Q: What surface of the target does this antibody cover?

A: The target is a DUF3885 domain-containing protein from Clostridium. The antibody Fv lies across strands bearing aromatic and aliphatic side chains, and reaches neighbouring helices and loops with several acidic residues. All structures and effects discussed here are predicted, and none comes from a binding measurement.

Q: The target sequence is: MTVNQFKEDTITNDLSFFYRDKEYFIFLLNDGYHVGQYDDESNEKVFGKYKDIDKNFNDMIENWFIEDKLLKNIINEIKINY

The starting design is: VH: DVQLQESGPSLVKPSQTLSLTCSVTGDSRSIPFMSWIRKFPGNRLEYMGYVFLFGRTYYNPSLKSRISITRDTSKNQYYLDLNSVTTEDTATYYCANIRRGYWGQGTLVTVSA VL: DIVLTQSPATLSVTPGNSVSLSCRASQSVNSFLHWYQQKSHESPRLLIKYVSFSLSGIPSRFSGSGSGTDFTLSINSVETEDFGMYFCQQYGQGPPTFGGGTKLEIK

A model of the two together, with the target as the first chain:
Amino acid sequence: MTVNQFKEDTITNDLSFFYRDKEYFIFLLNDGYHVGQYDDESNEKVFGKYKDIDKNFNDMIENWFIEDKLLKNIINEIKINY
Amino acid sequence: DVQLQESGPSLVKPSQTLSLTCSVTGDSRSIPFMSWIRKFPGNRLEYMGYVFLFGRTYYNPSLKSRISITRDTSKNQYYLDLNSVTTEDTATYYCANIRRGYWGQGTLVTVSA
Amino acid sequence: DIVLTQSPATLSVTPGNSVSLSCRASQSVNSFLHWYQQKSHESPRLLIKYVSFSLSGIPSRFSGSGSGTDFTLSINSVETEDFGMYFCQQYGQGPPTFGGGTKLEIK
Repeated sequence: MTVNQFKEDTITNDLSFFYRDKEYFIFLLNDGYHVGQYDDESNEKVFGKYKDIDKNFNDMIENWFIEDKLLKNIINEIKINY
Repeated sequence: DVQLQESGPSLVKPSQTLSLTCSVTGDSRSIPFMSWIRKFPGNRLEYMGYVFLFGRTYYNPSLKSRISITRDTSKNQYYLDLNSVTTEDTATYYCANIRRGYWGQGTLVTVSA
Repeated sequence: DIVLTQSPATLSVTPGNSVSLSCRASQSVNSFLHWYQQKSHESPRLLIKYVSFSLSGIPSRFSGSGSGTDFTLSINSVETEDFGMYFCQQYGQGPPTFGGGTKLEIK
């Protein structure tokens, strides 16, 4: 999937996905992108320092590490559960 | 599928605490946060607040001093407590994930002496 | 808080005709605007999310448009099952808020 398709899905859906047998979530709320891992409270993070959704999205994919990989580098490896 | 069901008393006296439970069945992973919304007589809807997956909350400022929203992950349940109720709190109460459009069927709570 | 003003408050229509329902926000909510239908004694039903994205199972006669502060729900060829209340709801700024609703009723 393209990065633009992924971004649109994060805006229009509450997403979950699997990467290497773990499940993660991405939820866009009124104060930004709330992300994390379902089974690990310590991995919850909020990307919401901008008012602009596009800037928060870019911040999220460029700064959220999943199993030592940036989200932007694994978008084609995740299986989204819509 | 995810199913939401509200439960609790249908009648509460003024000055008491209104306490409701939202029970979730189905795949709860698709419900990362739970909102409470109420519908007053006359069809006005009010967003009350939410609790997020790990306990972080947001409360409508109009209710902030009186509201508590909590969850129990082991029971897959979400709770609403509204303190010091008056007749103005008479409404149908819903639990919902408003972004995905999952709503419970609602429960009417009447506040009356 | 963002005030959503819906107009008209009541819209009387003969089945088969088309209508447009208006929702105006007091400040920009960008595209974080949802439309709900609520029939008597039922829970709200999400029709359209993020201005224009219809949920699965929503009839194609429902469509949404707009951005910023002005939003429209359009219903082409209203059917008898469409009568009821319609609410807009924003989730773009501050606490989520709902409009006051438009009652769609038979003429």

How are their residues named?

A: Numbering is sequential along each chain, not by an antibody scheme. Binder residues carry VH or VL, and all others belong to the target. Each mutant is built on and compared with the reference, the best design so far.

Q: VL F32 in CDR-L1 rests against L28 and I53. What does VL F32Y do?

A: It ranks about the same, so the starting design remains the reference. The mutant's pose is too uncertain to show where the added hydroxyl goes.

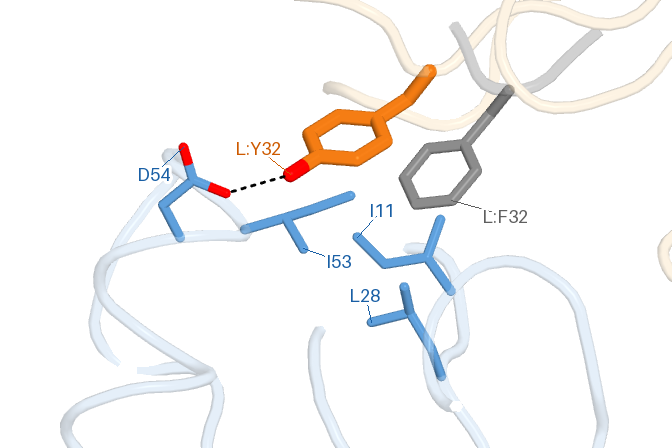
VL F32Y near I11, L28, I53 and D54, with the old side chain gray, the new one orange and target residues blue. In every panel, a dashed line is a polar contact in that particular model; the text goes by what most predictions agree on, which may be fewer bonds.

Q: VH R29 in CDR-H1 forms a salt bridge with E23, and its backbone hydrogen-bonds to Y38. What about VH R29K?

A: Predicted binding hardly changes, and the reference stays. Lysine keeps the salt bridge without the bond to Y38, suggesting that either positive side chain can pair with E23.

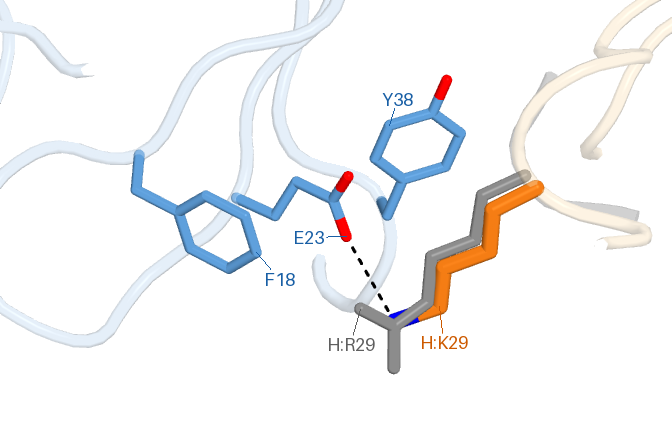
VH R29K with target F18, E23 and Y38.

Q: VH Y50 in CDR-H2 only grazes L29. How does VH Y50F fare?

A: It ranks level with the reference and is not kept. The phenylalanine has no stable target contact, so the hydroxyl probably contributes little.

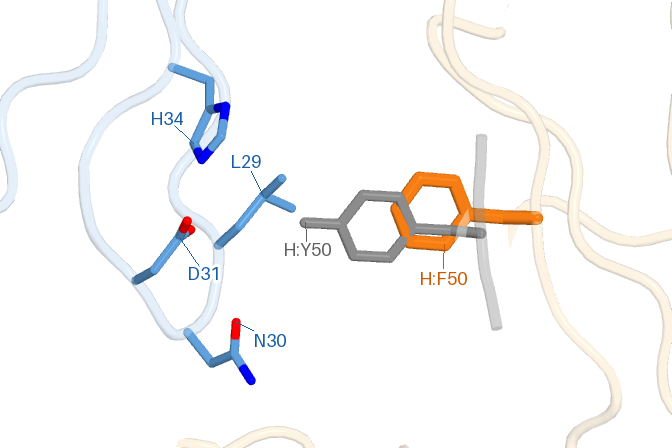
VH Y50F with target L29, N30, D31 and H34.

Q: VH R56 in CDR-H2 hydrogen-bonds to H34 and pairs with E44, much as VH R29 pairs with E23. What happens with VH R29Y plus VH R56S?

A: The pair is predicted to impair binding and is dropped. No reliable pose emerges. Removing two positive charges beside glutamates may be the cost, but neither mutation is isolated.

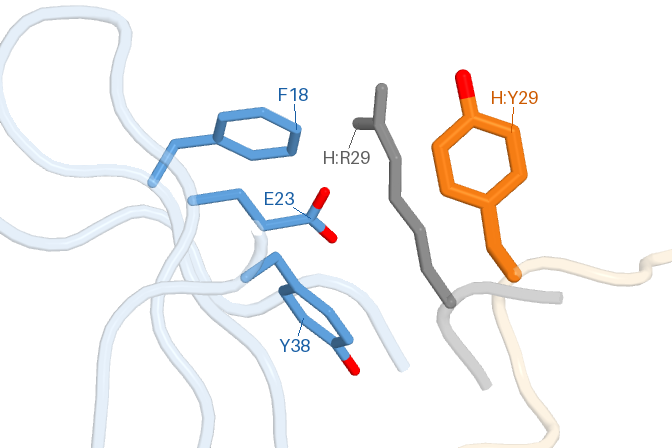
VH R29Y with target F18, E23 and Y38.

Q: VH F54 in CDR-H2 lies against F25, D40, E41 and E44, while VL F53 in CDR-L2 meets E8 and T12. What of VH F54N with VL F53T?

A: This mutant ranks worse and is set aside. Its contacts are uncertain, though small polar side chains plausibly cover less of the target than the two rings do.

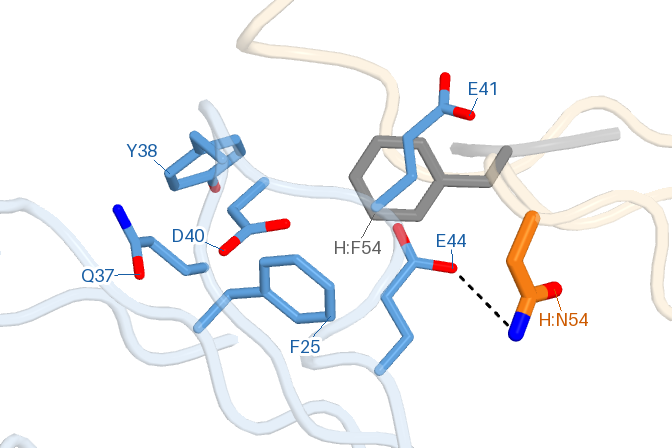
VH F54N with target F25, Y38, D40, E41 and E44.

Q: VL Y91 in CDR-L3 brushes L28 and N30. Suppose VL Y91F accompanies VH R29M, which replaces the partner of E23?

A: The ranking is essentially unchanged, and neither is kept. VL F91 packs against N30, while VH M29 finds no lasting contact. Elsewhere, VL Y50 gains a hydrogen bond to the L29 backbone and VH R100 loses one to the Y82 backbone. The VH R29 salt bridge seems dispensable, unless the other changes compensate.

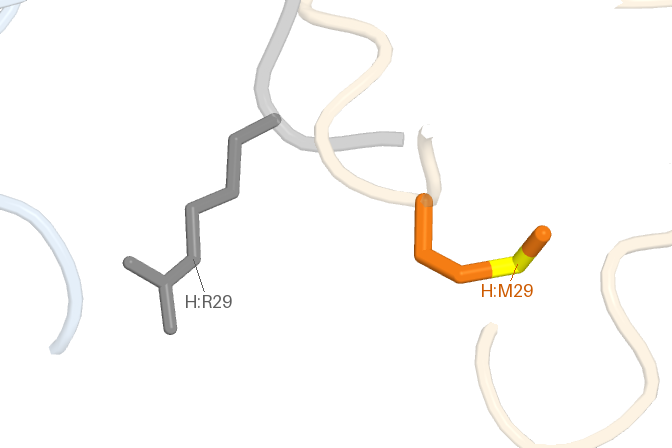
VH R29M, with the old binder laid onto the new pose and no target residue near enough to draw.

Q: VH P32 in CDR-H1 touches F27. What does VH P32L do?

A: It ranks better and becomes the reference. Leucine keeps F27 and also reaches D14, F25 and Y38. VH R56 gains a salt bridge with E41, although VH F54 loses D40. The longer hydrophobic side chain probably fills space over the aromatic patch that proline leaves open.

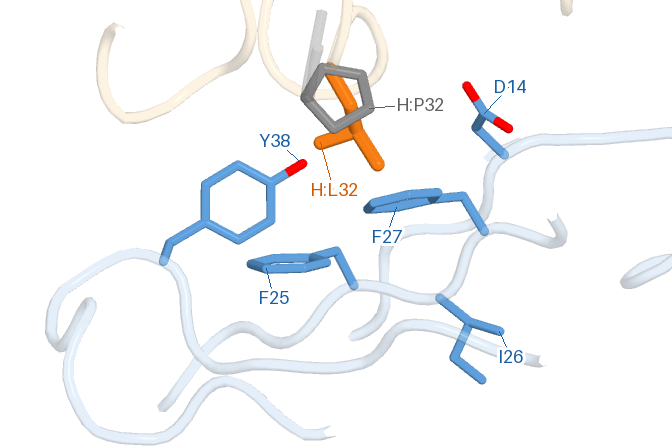
VH P32L with target D14, F25, I26, F27 and Y38.

Q: In this reference, framework residue VL K49 touches T12, and VL F53 covers E8, I11 and T12. How about VL K49Y with VL F53M?

A: Together they are predicted to impair binding severely, so both are discarded. With no dependable pose, the cause is unclear. A bulky ring replacing lysine, or a flexible chain replacing a ring, might fit this helix poorly.

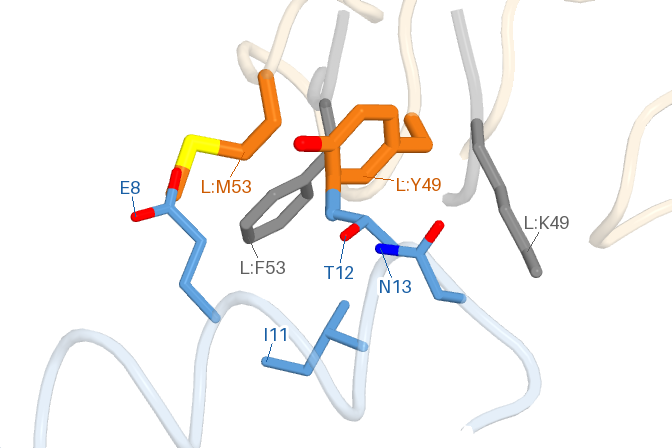
VL K49Y and VL F53M with target E8, I11, T12 and N13.

Q: VL F32 now contacts L29 and N30, and VL Y50 in CDR-L2 sits against I11 and I53. What follows from VL F32Y plus VL Y50E?

A: The mutant ranks far worse, and the reference holds. It cannot be placed reliably. Since VL F32Y alone is neutral in the starting design, suspicion falls on VL Y50E, which would put a negative charge against two isoleucines on an already acidic target.

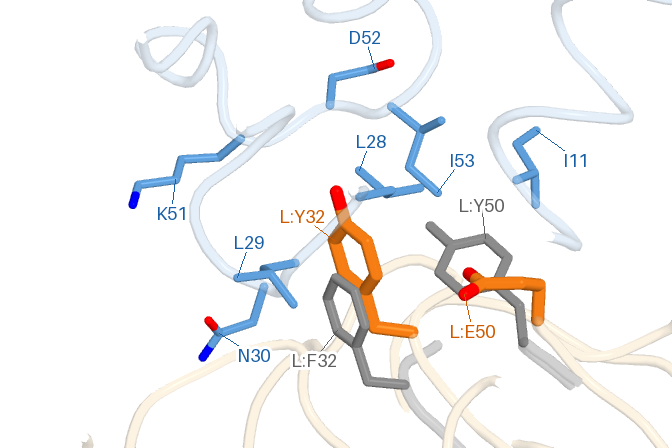
VL F32Y and VL Y50E with target I11, L28, L29, N30 and I53.

Q: VH F54 currently touches F25, Y38, E41 and E44. What about VH F54G alone?

A: It is predicted to impair binding greatly and is not kept. The pose is uncertain, but glycine removes the whole side chain and may loosen the loop. A need for the ring's packing would also fit the mutant containing VH F54N.

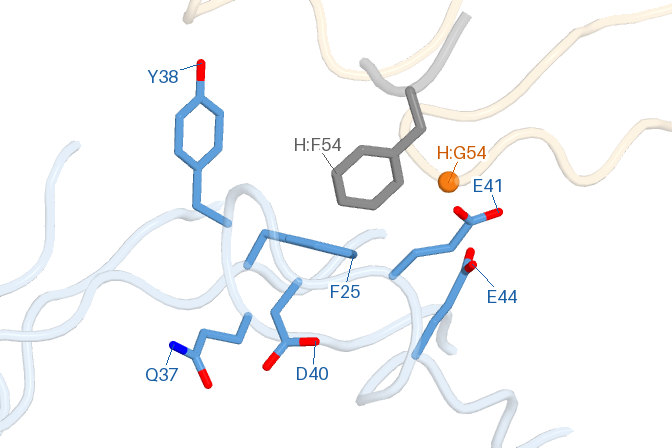
VH F54G with target F25, Y38, D40, E41 and E44.

Q: In the same loop, VH F52 lies against F25 and F27. How does VH F52M compare?

A: It ranks worse, so phenylalanine stays. Methionine holds F27 but loses F25, while VH F54 trades E44 for D40 and VH R56 loses its bridge to E41. The ring probably spans both target phenylalanines in a way that hydrophobicity alone cannot replace.

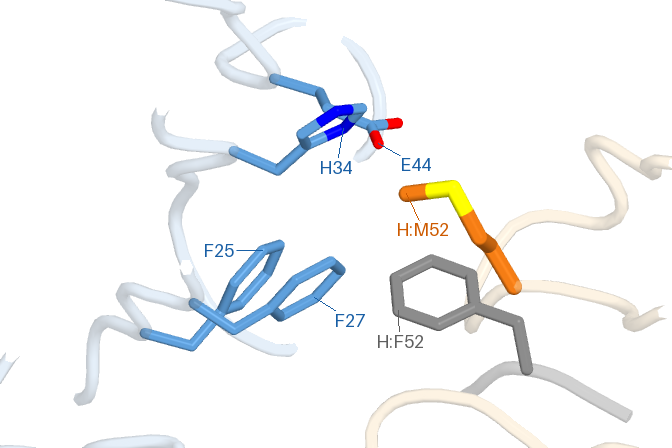
VH F52M with target F25, F27, H34 and E44.

Q: Its neighbour VH L53 nestles against F25 and Y38. And VH L53Q?

A: That ranks far worse, leaving the reference in place. No trustworthy pose is available, but a polar amide between aromatic rings would probably give up water without finding good hydrogen-bond partners.

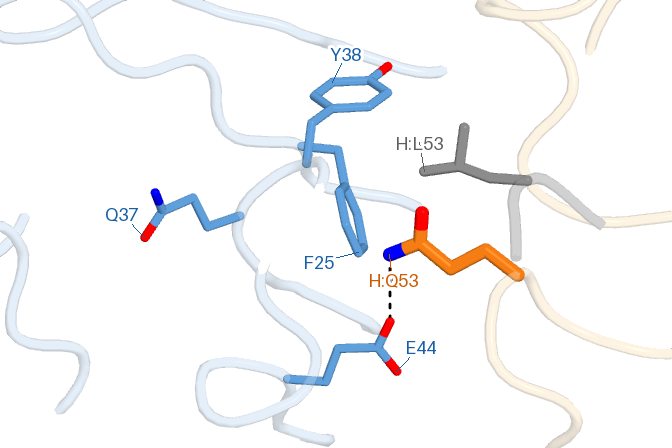
VH L53Q with target F25, Q37, Y38 and E44.

Q: VH S30 in CDR-H1 only skims D14, Y38, N81 and Y82, and VL F53 rests on E8, I11 and T12. What do VH S30K and VL F53Y do together?

A: They are predicted to improve binding, and this mutant becomes the reference. VH K30 reaches N81 and Y82 and hydrogen-bonds to the Y82 backbone. VL Y53 keeps T12 and hydrogen-bonds to E8, while VL G92 gains a backbone-to-backbone bond with N30. Both new side chains supply donors to target oxygens, which may explain the gain, but their shares cannot be separated.

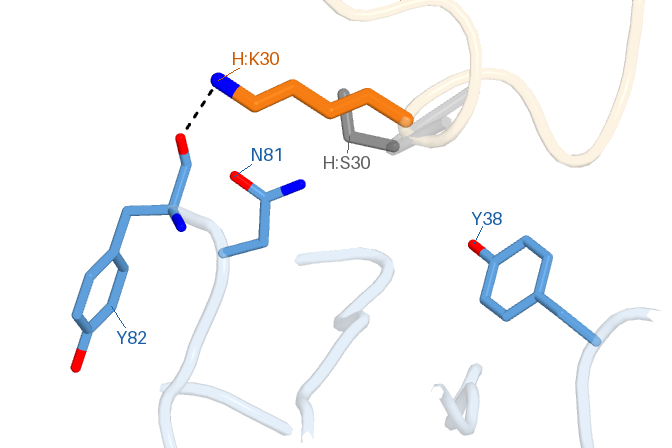
VH S30K with target Y38, N81 and Y82.

Q: VL S28 in CDR-L1 makes only glancing contact with target N30. What is the effect of VL S28E?

A: The mutant ranks far worse and is dropped. The glutamate has no persistent target contact. VL N30 loses its hydrogen bond to target N30 and touches K51, VL K49 loses its bond to N13, and VH K30 leaves N81. Added negative charge may disfavor this acidic target, but the contacts do not clearly explain so large a fall.

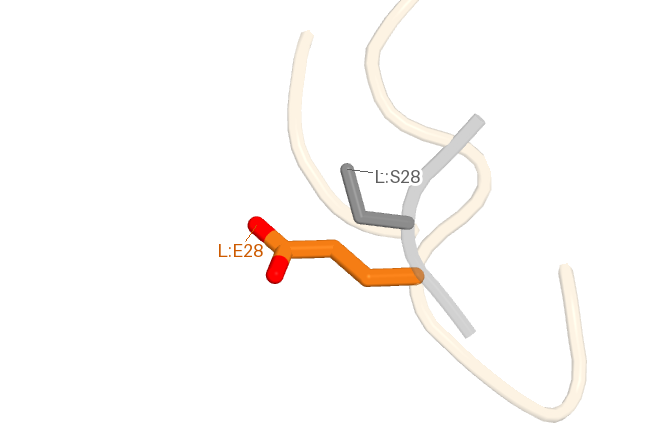
VL S28E, with the old binder laid onto the new pose and no target residue near enough to draw.

Q: VH R29 pairs with E23 and contacts Y38, and VH L53 touches F25 and Y38. What about VH R29L with VH L53I?

A: This combination ranks better and becomes the reference. VH L29 makes no stable contact, and VH I53 keeps only Y38. VH K30 gives up N81 and its bond to Y82, instead pairing with E23 and lying against Y38. Lysine thus appears to take over the arginine's role, though this does not fully explain the gain, and neither mutation can be credited alone.

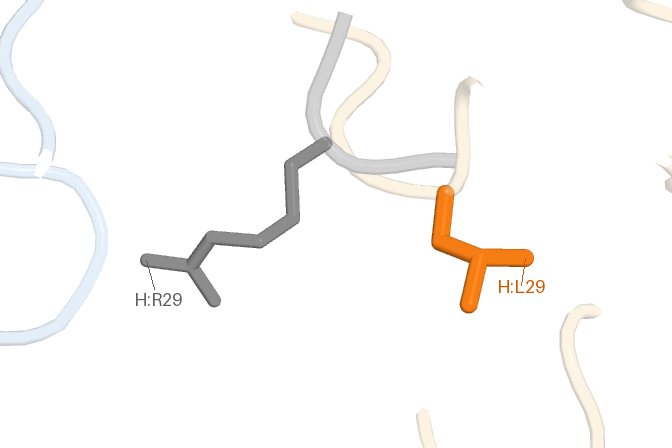
VH R29L, with the old binder laid onto the new pose and no target residue near enough to draw.

Q: Which design is best overall?

A: This last reference, carrying VH R29L, VH S30K, VH P32L, VH L53I and VL F53Y. It ranks far better than the start, and its interface is predicted with moderate confidence.

Its sequence is: VH: DVQLQESGPSLVKPSQTLSLTCSVTGDSLKILFMSWIRKFPGNRLEYMGYVFIFGRTYYNPSLKSRISITRDTSKNQYYLDLNSVTTEDTATYYCANIRRGYWGQGTLVTVSA VL: DIVLTQSPATLSVTPGNSVSLSCRASQSVNSFLHWYQQKSHESPRLLIKYVSYSLSGIPSRFSGSGSGTDFTLSINSVETEDFGMYFCQQYGQGPPTFGGGTKLEIK

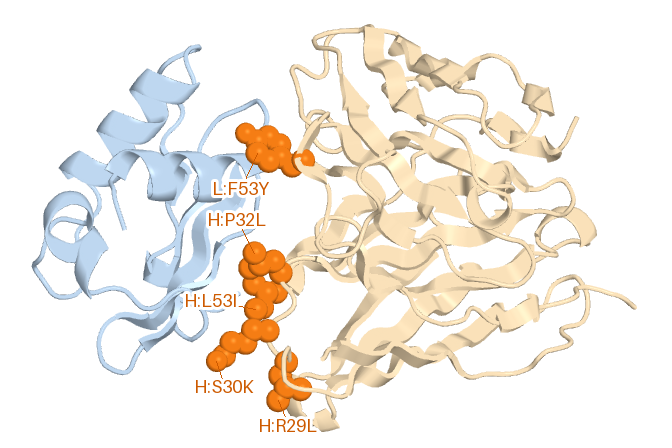
The final complex, with the target pale blue, the binder pale orange and side chains that differ from the start as orange spheres.

Q: What does this target want from a binder?

A: The predictions favor hydrophobic cover over F25, F27 and Y38: leucine at VH 32, phenylalanines at VH 52 and VH 54, and a branched aliphatic side chain at VH 53.

Around that patch, they favor positive partners for acidic residues: VH K30 for E23, VH R56 for E44 and VH R99 for D14, although no mutant tests the last. VH 29 need not be charged. Aromatic rings suit the VL side, with VL Y50 and VL Y53 on the helix bearing E8, I11 and T12, and VL F32 over L28 to N30. VL K49 adds a hydrogen bond to N13.

The predictions argue against shrinking the CDR-H2 hydrophobic residues or making them polar, replacing VL K49 and the VL 53 ring together, and introducing glutamate at VL 28 or, probably, VL 50.